Interviewer: The target is an acetyltransferase from Staphylococcaceae: MLPDSTIYVYYADNQIIGFAGLYEQYIAGIFITDNYRNKGRGRLILERLKTDYSVLNLHVYEKNEGATRFYTKHHFEIRSKEFEEATQEYEYLMEWSSN

The starting nanobody, numbered sequentially along its chain, is: QWQLVESGGGLVQAGGSLRLSCTASGFTISRAMMGWYRQTAGNEREWVAWIFPFGGTVYADSVKGRFTISRDNAKNTVYLQMNSLKPEDTAVYYCAAADPNSVDSESNLYWGQGTPVTVSS

Backbone model:
């Protein structure tokens, strides 16, 4: 039985600029198109999610330093570091809460 | 390196069905965002569908209810089941993959070679 999921589709300039997929408070993925990265669009997506949730969490592969910097800048904190056997990669569990 | 190979395209009559496949190598699709785009001559690629790591899906309005994206993690393969095909669905279909945290300038979309689909009236 698949868990409940929420999908956000984001538009700018009458074009789709990105997607966010959540399972409850867990962010399974955020994708911003190449043309809109580093233009503040990721922040806008996170700000909208924070209006709907009091806690958000996710995993980021250790090697994805850009994502780690992005989430840290937006007030997520690393809670743990885990090894994922399937990919042979380390990943961080990161979390934000409204307090 | 991340590589994607599409297959399953061809010629089909309007109202018919076709199933596209995209087999990945160099990474495990279970932790990636996977999707499909399509392109007609003289136009930019048009997004068709995404599937998220947890299995959630999202579709373009033009295909909603007719197309289904799915995956088989054991085969490292993503599928696009296309039903009730229309002549306007004629295009080259491309598989796409992205890191689920594609939020910075270092992340890229990865593309397959494309598989042509022709829907005749």

Designer: Every structure and binding outcome here comes from prediction, not measurement.

Interviewer: The binder's D104, in CDR3, rests against target G66. What does D104A do?

Designer: It outperforms the starting design in silico and becomes the running best. The pose shifts, and A104 lies against target F31, forming backbone-to-backbone hydrogen bonds with target I30 and I32, while binder P100 loses its bond to I30. A small, uncharged side chain probably lets this part of the loop settle along the target strand.

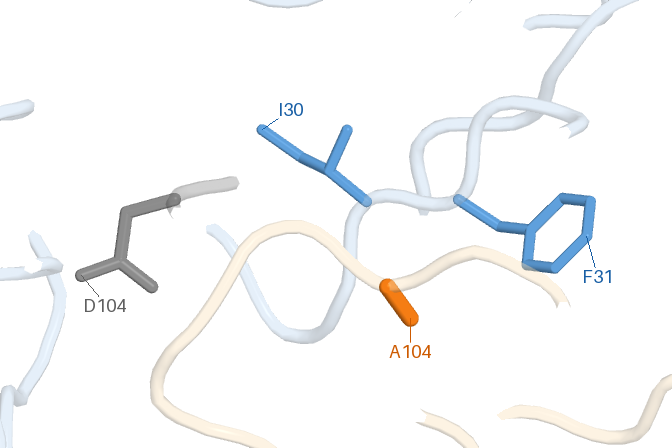
D104A is shown beside target I30 and F31, with the old side chain gray, the new one orange and target residues blue. Each close-up shows one of several predicted models, with close polar atoms joined by dashes; the discussion ignores those that don't recur across predictions.

Interviewer: In CDR2, V58 contacts target I7 and F19, while D99 in CDR3 grazes target Y61 and N64. How does V58I/D99E fare?

Designer: The pair is predicted to improve binding, and both replacements are kept. I58 meets target V9 and F19, and E99 lies against Y61 and N64, hydrogen-bonding to the latter. Each preserves its chemistry while adding reach, which may help, but neither can be credited alone.

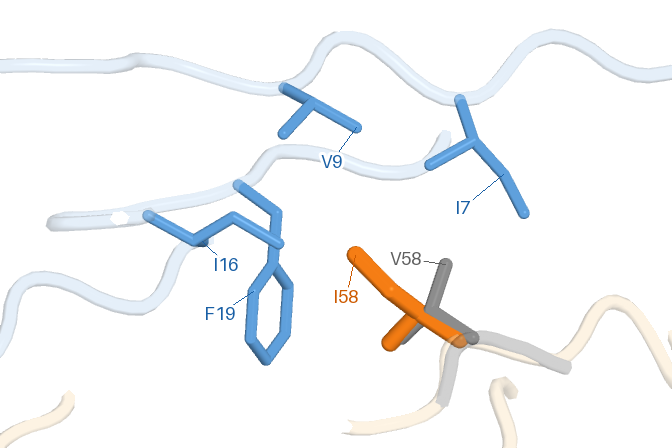
V58I is shown with target I7, V9, I16 and F19.

Interviewer: What about T57P? That CDR2 threonine only brushes target I7.

Designer: It underperforms by a wide margin in silico, so threonine stays. P57 has no stable target contact, and nearby contacts rearrange: binder F52 loses target G29, and binder F54 loses target G21. Proline restricts the backbone and lacks an amide hydrogen, so it may distort the segment that positions those rings.

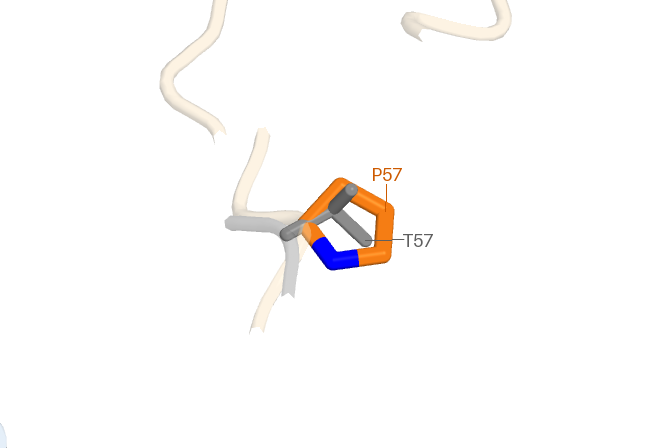
T57P is shown with no target residue close enough to draw.

Interviewer: Binder A104 touches target F31 and pairs with the backbone of I30 and I32. What happens with A104F?

Designer: This replacement is predicted to impair binding and is dropped. F104 keeps those interactions and adds packing against I30, but binder M33 and F52 lose target G29, and binder W50 loses F31. Accommodating the ring seems to disturb the neighbouring interface.

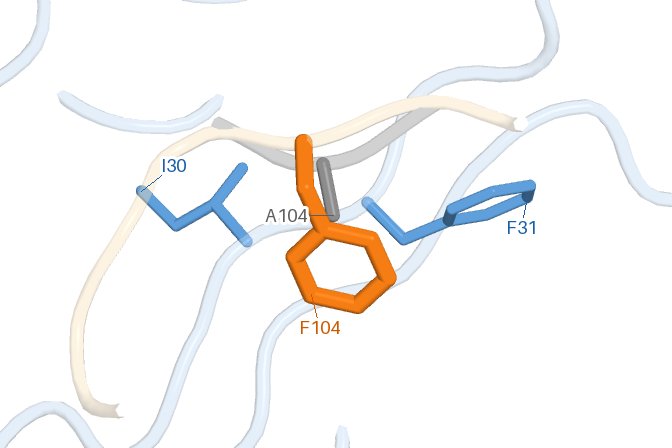
A104F is shown beside target I30 and F31.

Interviewer: S102F/A104I changes that same alanine along with binder S102, which lightly touches target I30, N64 and A67. What is the result?

Designer: A large predicted impairment of binding, so neither is kept. F102 contacts A67 and I104 retains the alanine's interactions, but binder E106 loses a hydrogen bond to target T33. The added bulk may crowd CDR3, though the variant cannot separate the two effects.

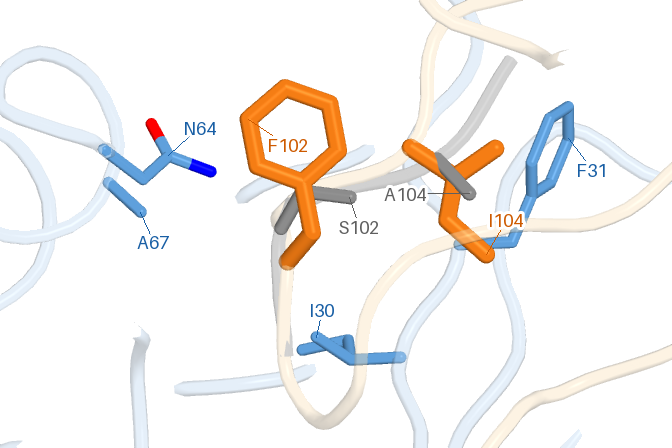
S102F/A104I is shown with target I30, F31, N64 and A67.

Interviewer: In CDR2, W50 lies against target F19 and F31. In CDR3, N101 contacts target L58 and Y71 and hydrogen-bonds to the target backbone at I27 and H59. How does W50L/N101G compare?

Designer: It is about level with the running best in silico and is not adopted. L50 keeps F19 but loses F31, while G101 bonds through its backbone to H59 and Y71. Both replacements could be harmless, or their effects could cancel.

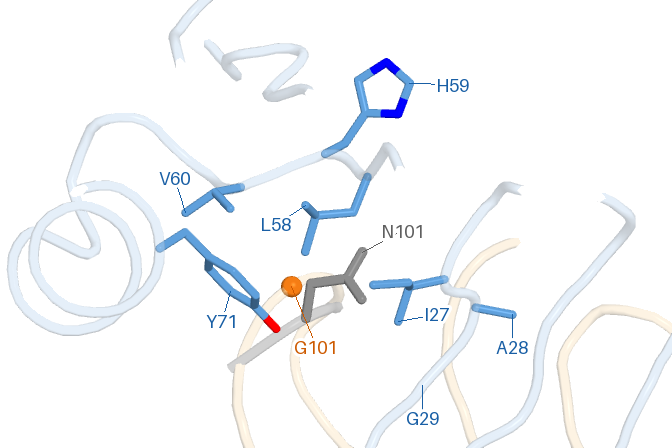
N101G is shown among target I27, A28, G29, L58, H59, V60 and Y71.

Interviewer: And N101G alone, replacing the same asparagine beside target I27, L58, H59 and Y71?

Designer: That variant outperforms the running best in silico and takes its place. G101 retains only the backbone hydrogen bond to Y71, so the contacts do not explain the gain. Glycine may relieve crowding or allow an easier turn. The comparison also suggests that W50L offset this benefit, perhaps because leucine cannot span target F19 and F31 as tryptophan does.

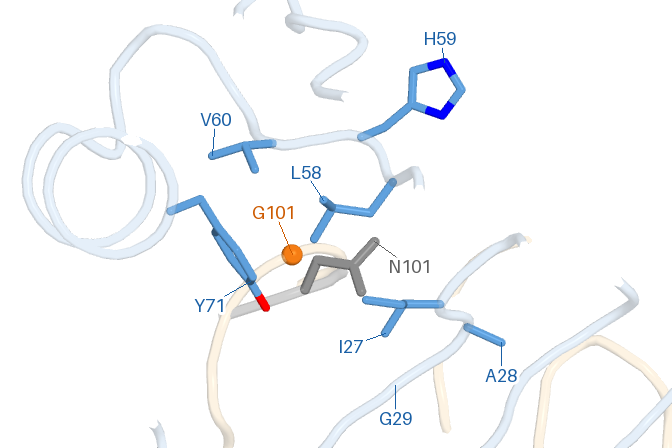
N101G is shown with nearby target residues, including I27, L58, H59 and Y71.

Interviewer: S107 in CDR3 hydrogen-bonds to target D34 through both side chain and backbone. What does S107R bring?

Designer: Predicted binding is essentially unchanged, and serine stays. R107 rests against D34 and forms a salt bridge with it. The charge pairing may simply compensate for the hydrogen bonds it replaces.

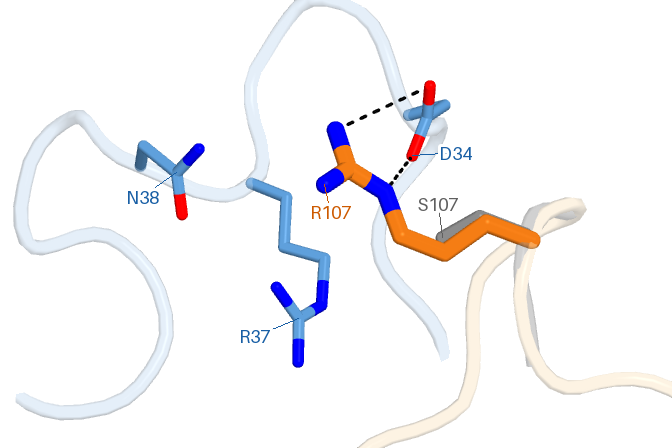
S107R is shown with target D34, R37 and N38.

Interviewer: F27 in CDR1 skims target T87, while F54 in CDR2 contacts target S5, I7, G21, L22, Y23 and A28. What about F27T/F54N?

Designer: It underperforms in silico, so both phenylalanines remain. T27 still just reaches T87, whereas N54 keeps only Y23. A small polar amide probably cannot cover these strands as the ring does, although F27T could also contribute by altering CDR1.

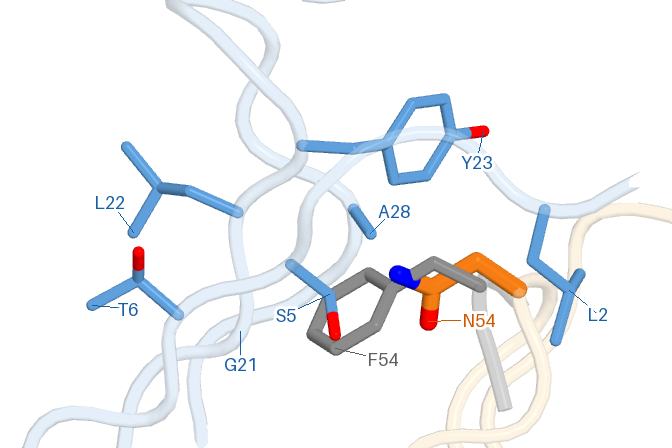
F54N is shown with target residues including S5, G21, L22, Y23 and A28.

Interviewer: P100 in CDR3 sits against target Y61. Does P100M change anything?

Designer: It performs much like the running best in silico, and proline is retained. M100 reaches target H59 and E91 as well as Y61, but binder G101 loses its hydrogen bond to target Y71. The wider contact may be balanced by that loss or by a more flexible loop.

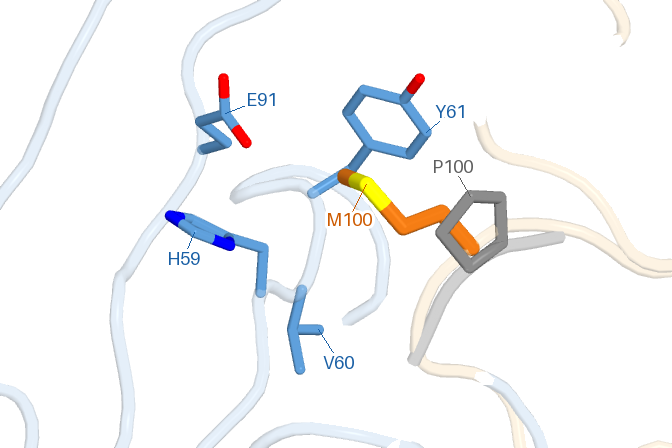
P100M is shown with target H59, V60, Y61 and E91.

Interviewer: How does A104V do, at the binder alanine lying along target I30, F31 and I32?

Designer: Valine is predicted to impair binding and is not kept. V104 preserves the backbone bonds and the F31 contact, and binder S102 even gains a hydrogen bond to target N64, so the contacts offer no clear cause. Together with A104F, this suggests that the close backbone pairing suits a very small side chain.

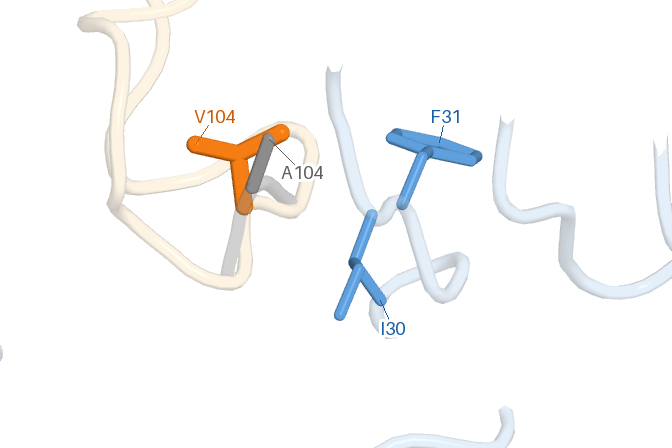
A104V is shown beside target I30 and F31.

Interviewer: F52 in CDR2 covers target I7, F19, A20, G21 and G29, and binder G101 bonds to target Y71. What follows from F52L/G101W?

Designer: The variant underperforms severely in silico and is set aside. L52 holds only F19 and G21. W101 contacts target H59, V60 and Y61 and hydrogen-bonds to target Y26, while binder W2 loses Y61. Reduced coverage at 52, bulk at 101, or both could be responsible.

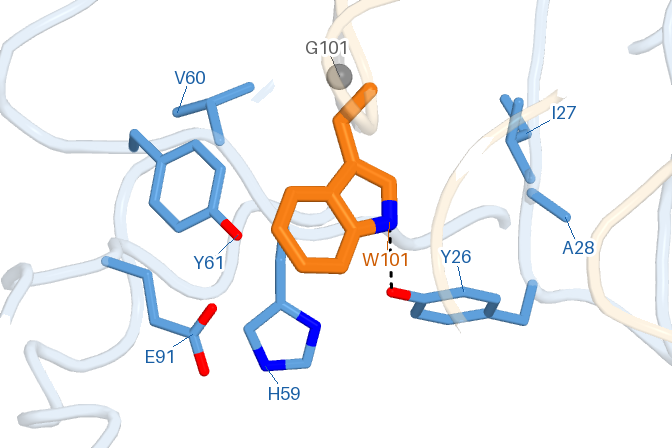
G101W is shown with target residues including Y26, H59, V60 and Y61.

Interviewer: Within CDR3, P100 touches target Y61 and N108 scarcely reaches target R37. What is the prediction for P100T/N108W?

Designer: It is predicted to impair binding, so the running best stands. T100 keeps Y61 and W108 lies against R37, but binder W47 loses target I16 and binder I58 loses target I7. Gains around CDR3 may come at the expense of that hydrophobic patch, with neither replacement singled out.

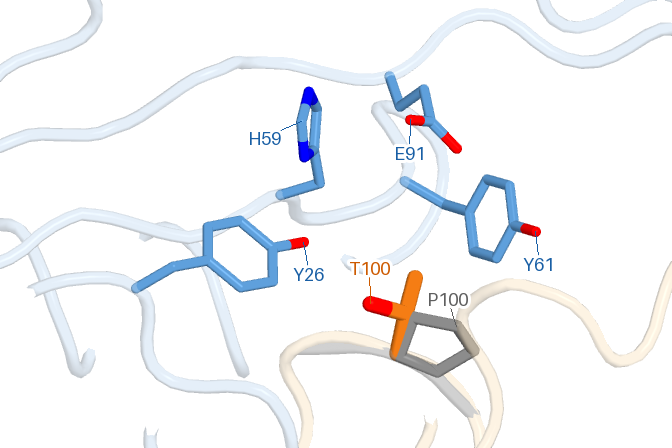
P100T is shown with target Y26, H59, Y61 and E91.

Interviewer: A32 in CDR1 has no consistent target contact, and S105 in CDR3 hydrogen-bonds to target D34 and R37. Where does A32N/S105T land?

Designer: Roughly even in silico, and it is not carried forward. N32 also makes no lasting contact, while T105 bonds to the target backbone at I32 and D34. Threonine preserves the hydroxyl, so this may be an exchange of comparable polar interactions.

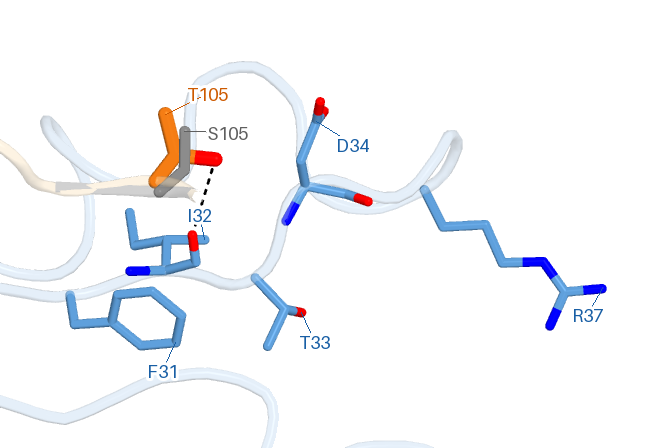
S105T is shown with target F31, I32, T33, D34 and R37.

Interviewer: Binder S102 makes only glancing contact with target I30 and N64. What about S102A?

Designer: Predicted binding hardly moves, and serine remains. A102 just brushes those residues and target A67, which suggests that the hydroxyl contributes little.

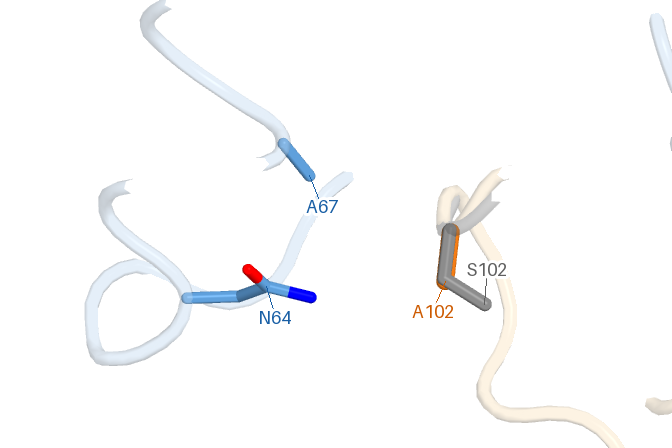
S102A is shown beside target N64 and A67.

Interviewer: R31 in CDR1 rests on target H59 and forms a salt bridge with target E91, while binder A104 adjoins target I30, F31 and I32. How does R31H/A104F perform?

Designer: It is predicted to impair binding greatly and is rejected. H31 only grazes target E84. F104 keeps the backbone pairing, but again binder W50 loses F31 and binder F52 loses target G29. Shorter and mostly neutral, histidine probably adds to the cost by giving up the salt bridge. However, A104F alone was compared with an earlier running best, so their shares are uncertain.

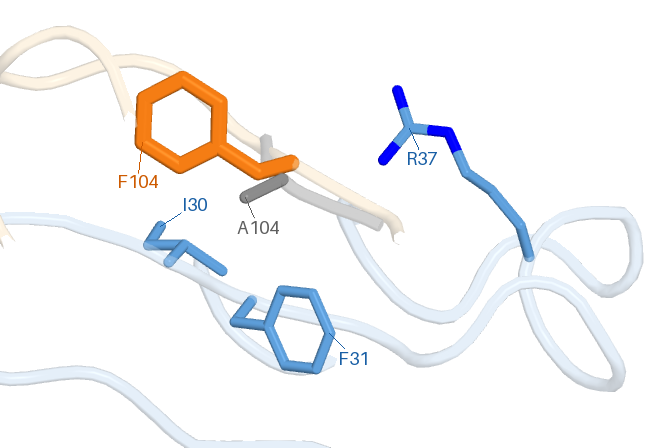
A104F is shown with target I30, F31 and R37.

Interviewer: Which design is best overall?

Designer: The one carrying V58I/D99E/N101G/A104 in place of the starting residues, the alanine coming from D104A. It far outperforms the start in silico: QWQLVESGGGLVQAGGSLRLSCTASGFTISRAMMGWYRQTAGNEREWVAWIFPFGGTIYADSVKGRFTISRDNAKNTVYLQMNSLKPEDTAVYYCAAAEPGSVASESNLYWGQGTPVTVSS

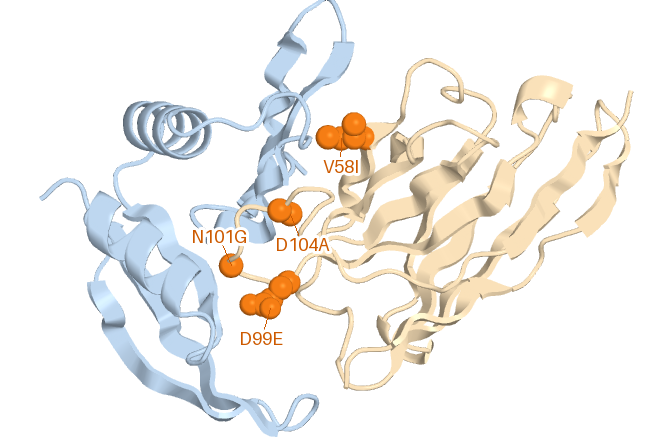
The final complex is shown with the target pale blue, the binder pale orange and the side chains that differ from the start as orange spheres.

Interviewer: What does this target want from a binder?

Designer: The predictions favor aromatic side chains at binder positions 50, 52 and 54, covering the target strands around I7, F19, G21 and F31, with hydrophobic I58 of the binder alongside. They also favor binder R31 paired with target E91, and binder E99 reaching target Y61 and N64, although all these preferences rest on paired replacements.

In CDR3, the clearest predicted preferences are for small residues: glycine at 101, next to target Y71, and alanine at 104, where the backbone pairs with target I30 and I32. Polar side chains at binder 105 and 107 suit the target loop around D34, with some latitude.

The predictions argue against proline at binder 57, aspartate or larger hydrophobic residues at 104, and smaller substitutes for the CDR2 aromatics. Bulk at 101 or 102 is also suspect, and an added contact is not expected to help binding if it costs the existing fit along the target's strands.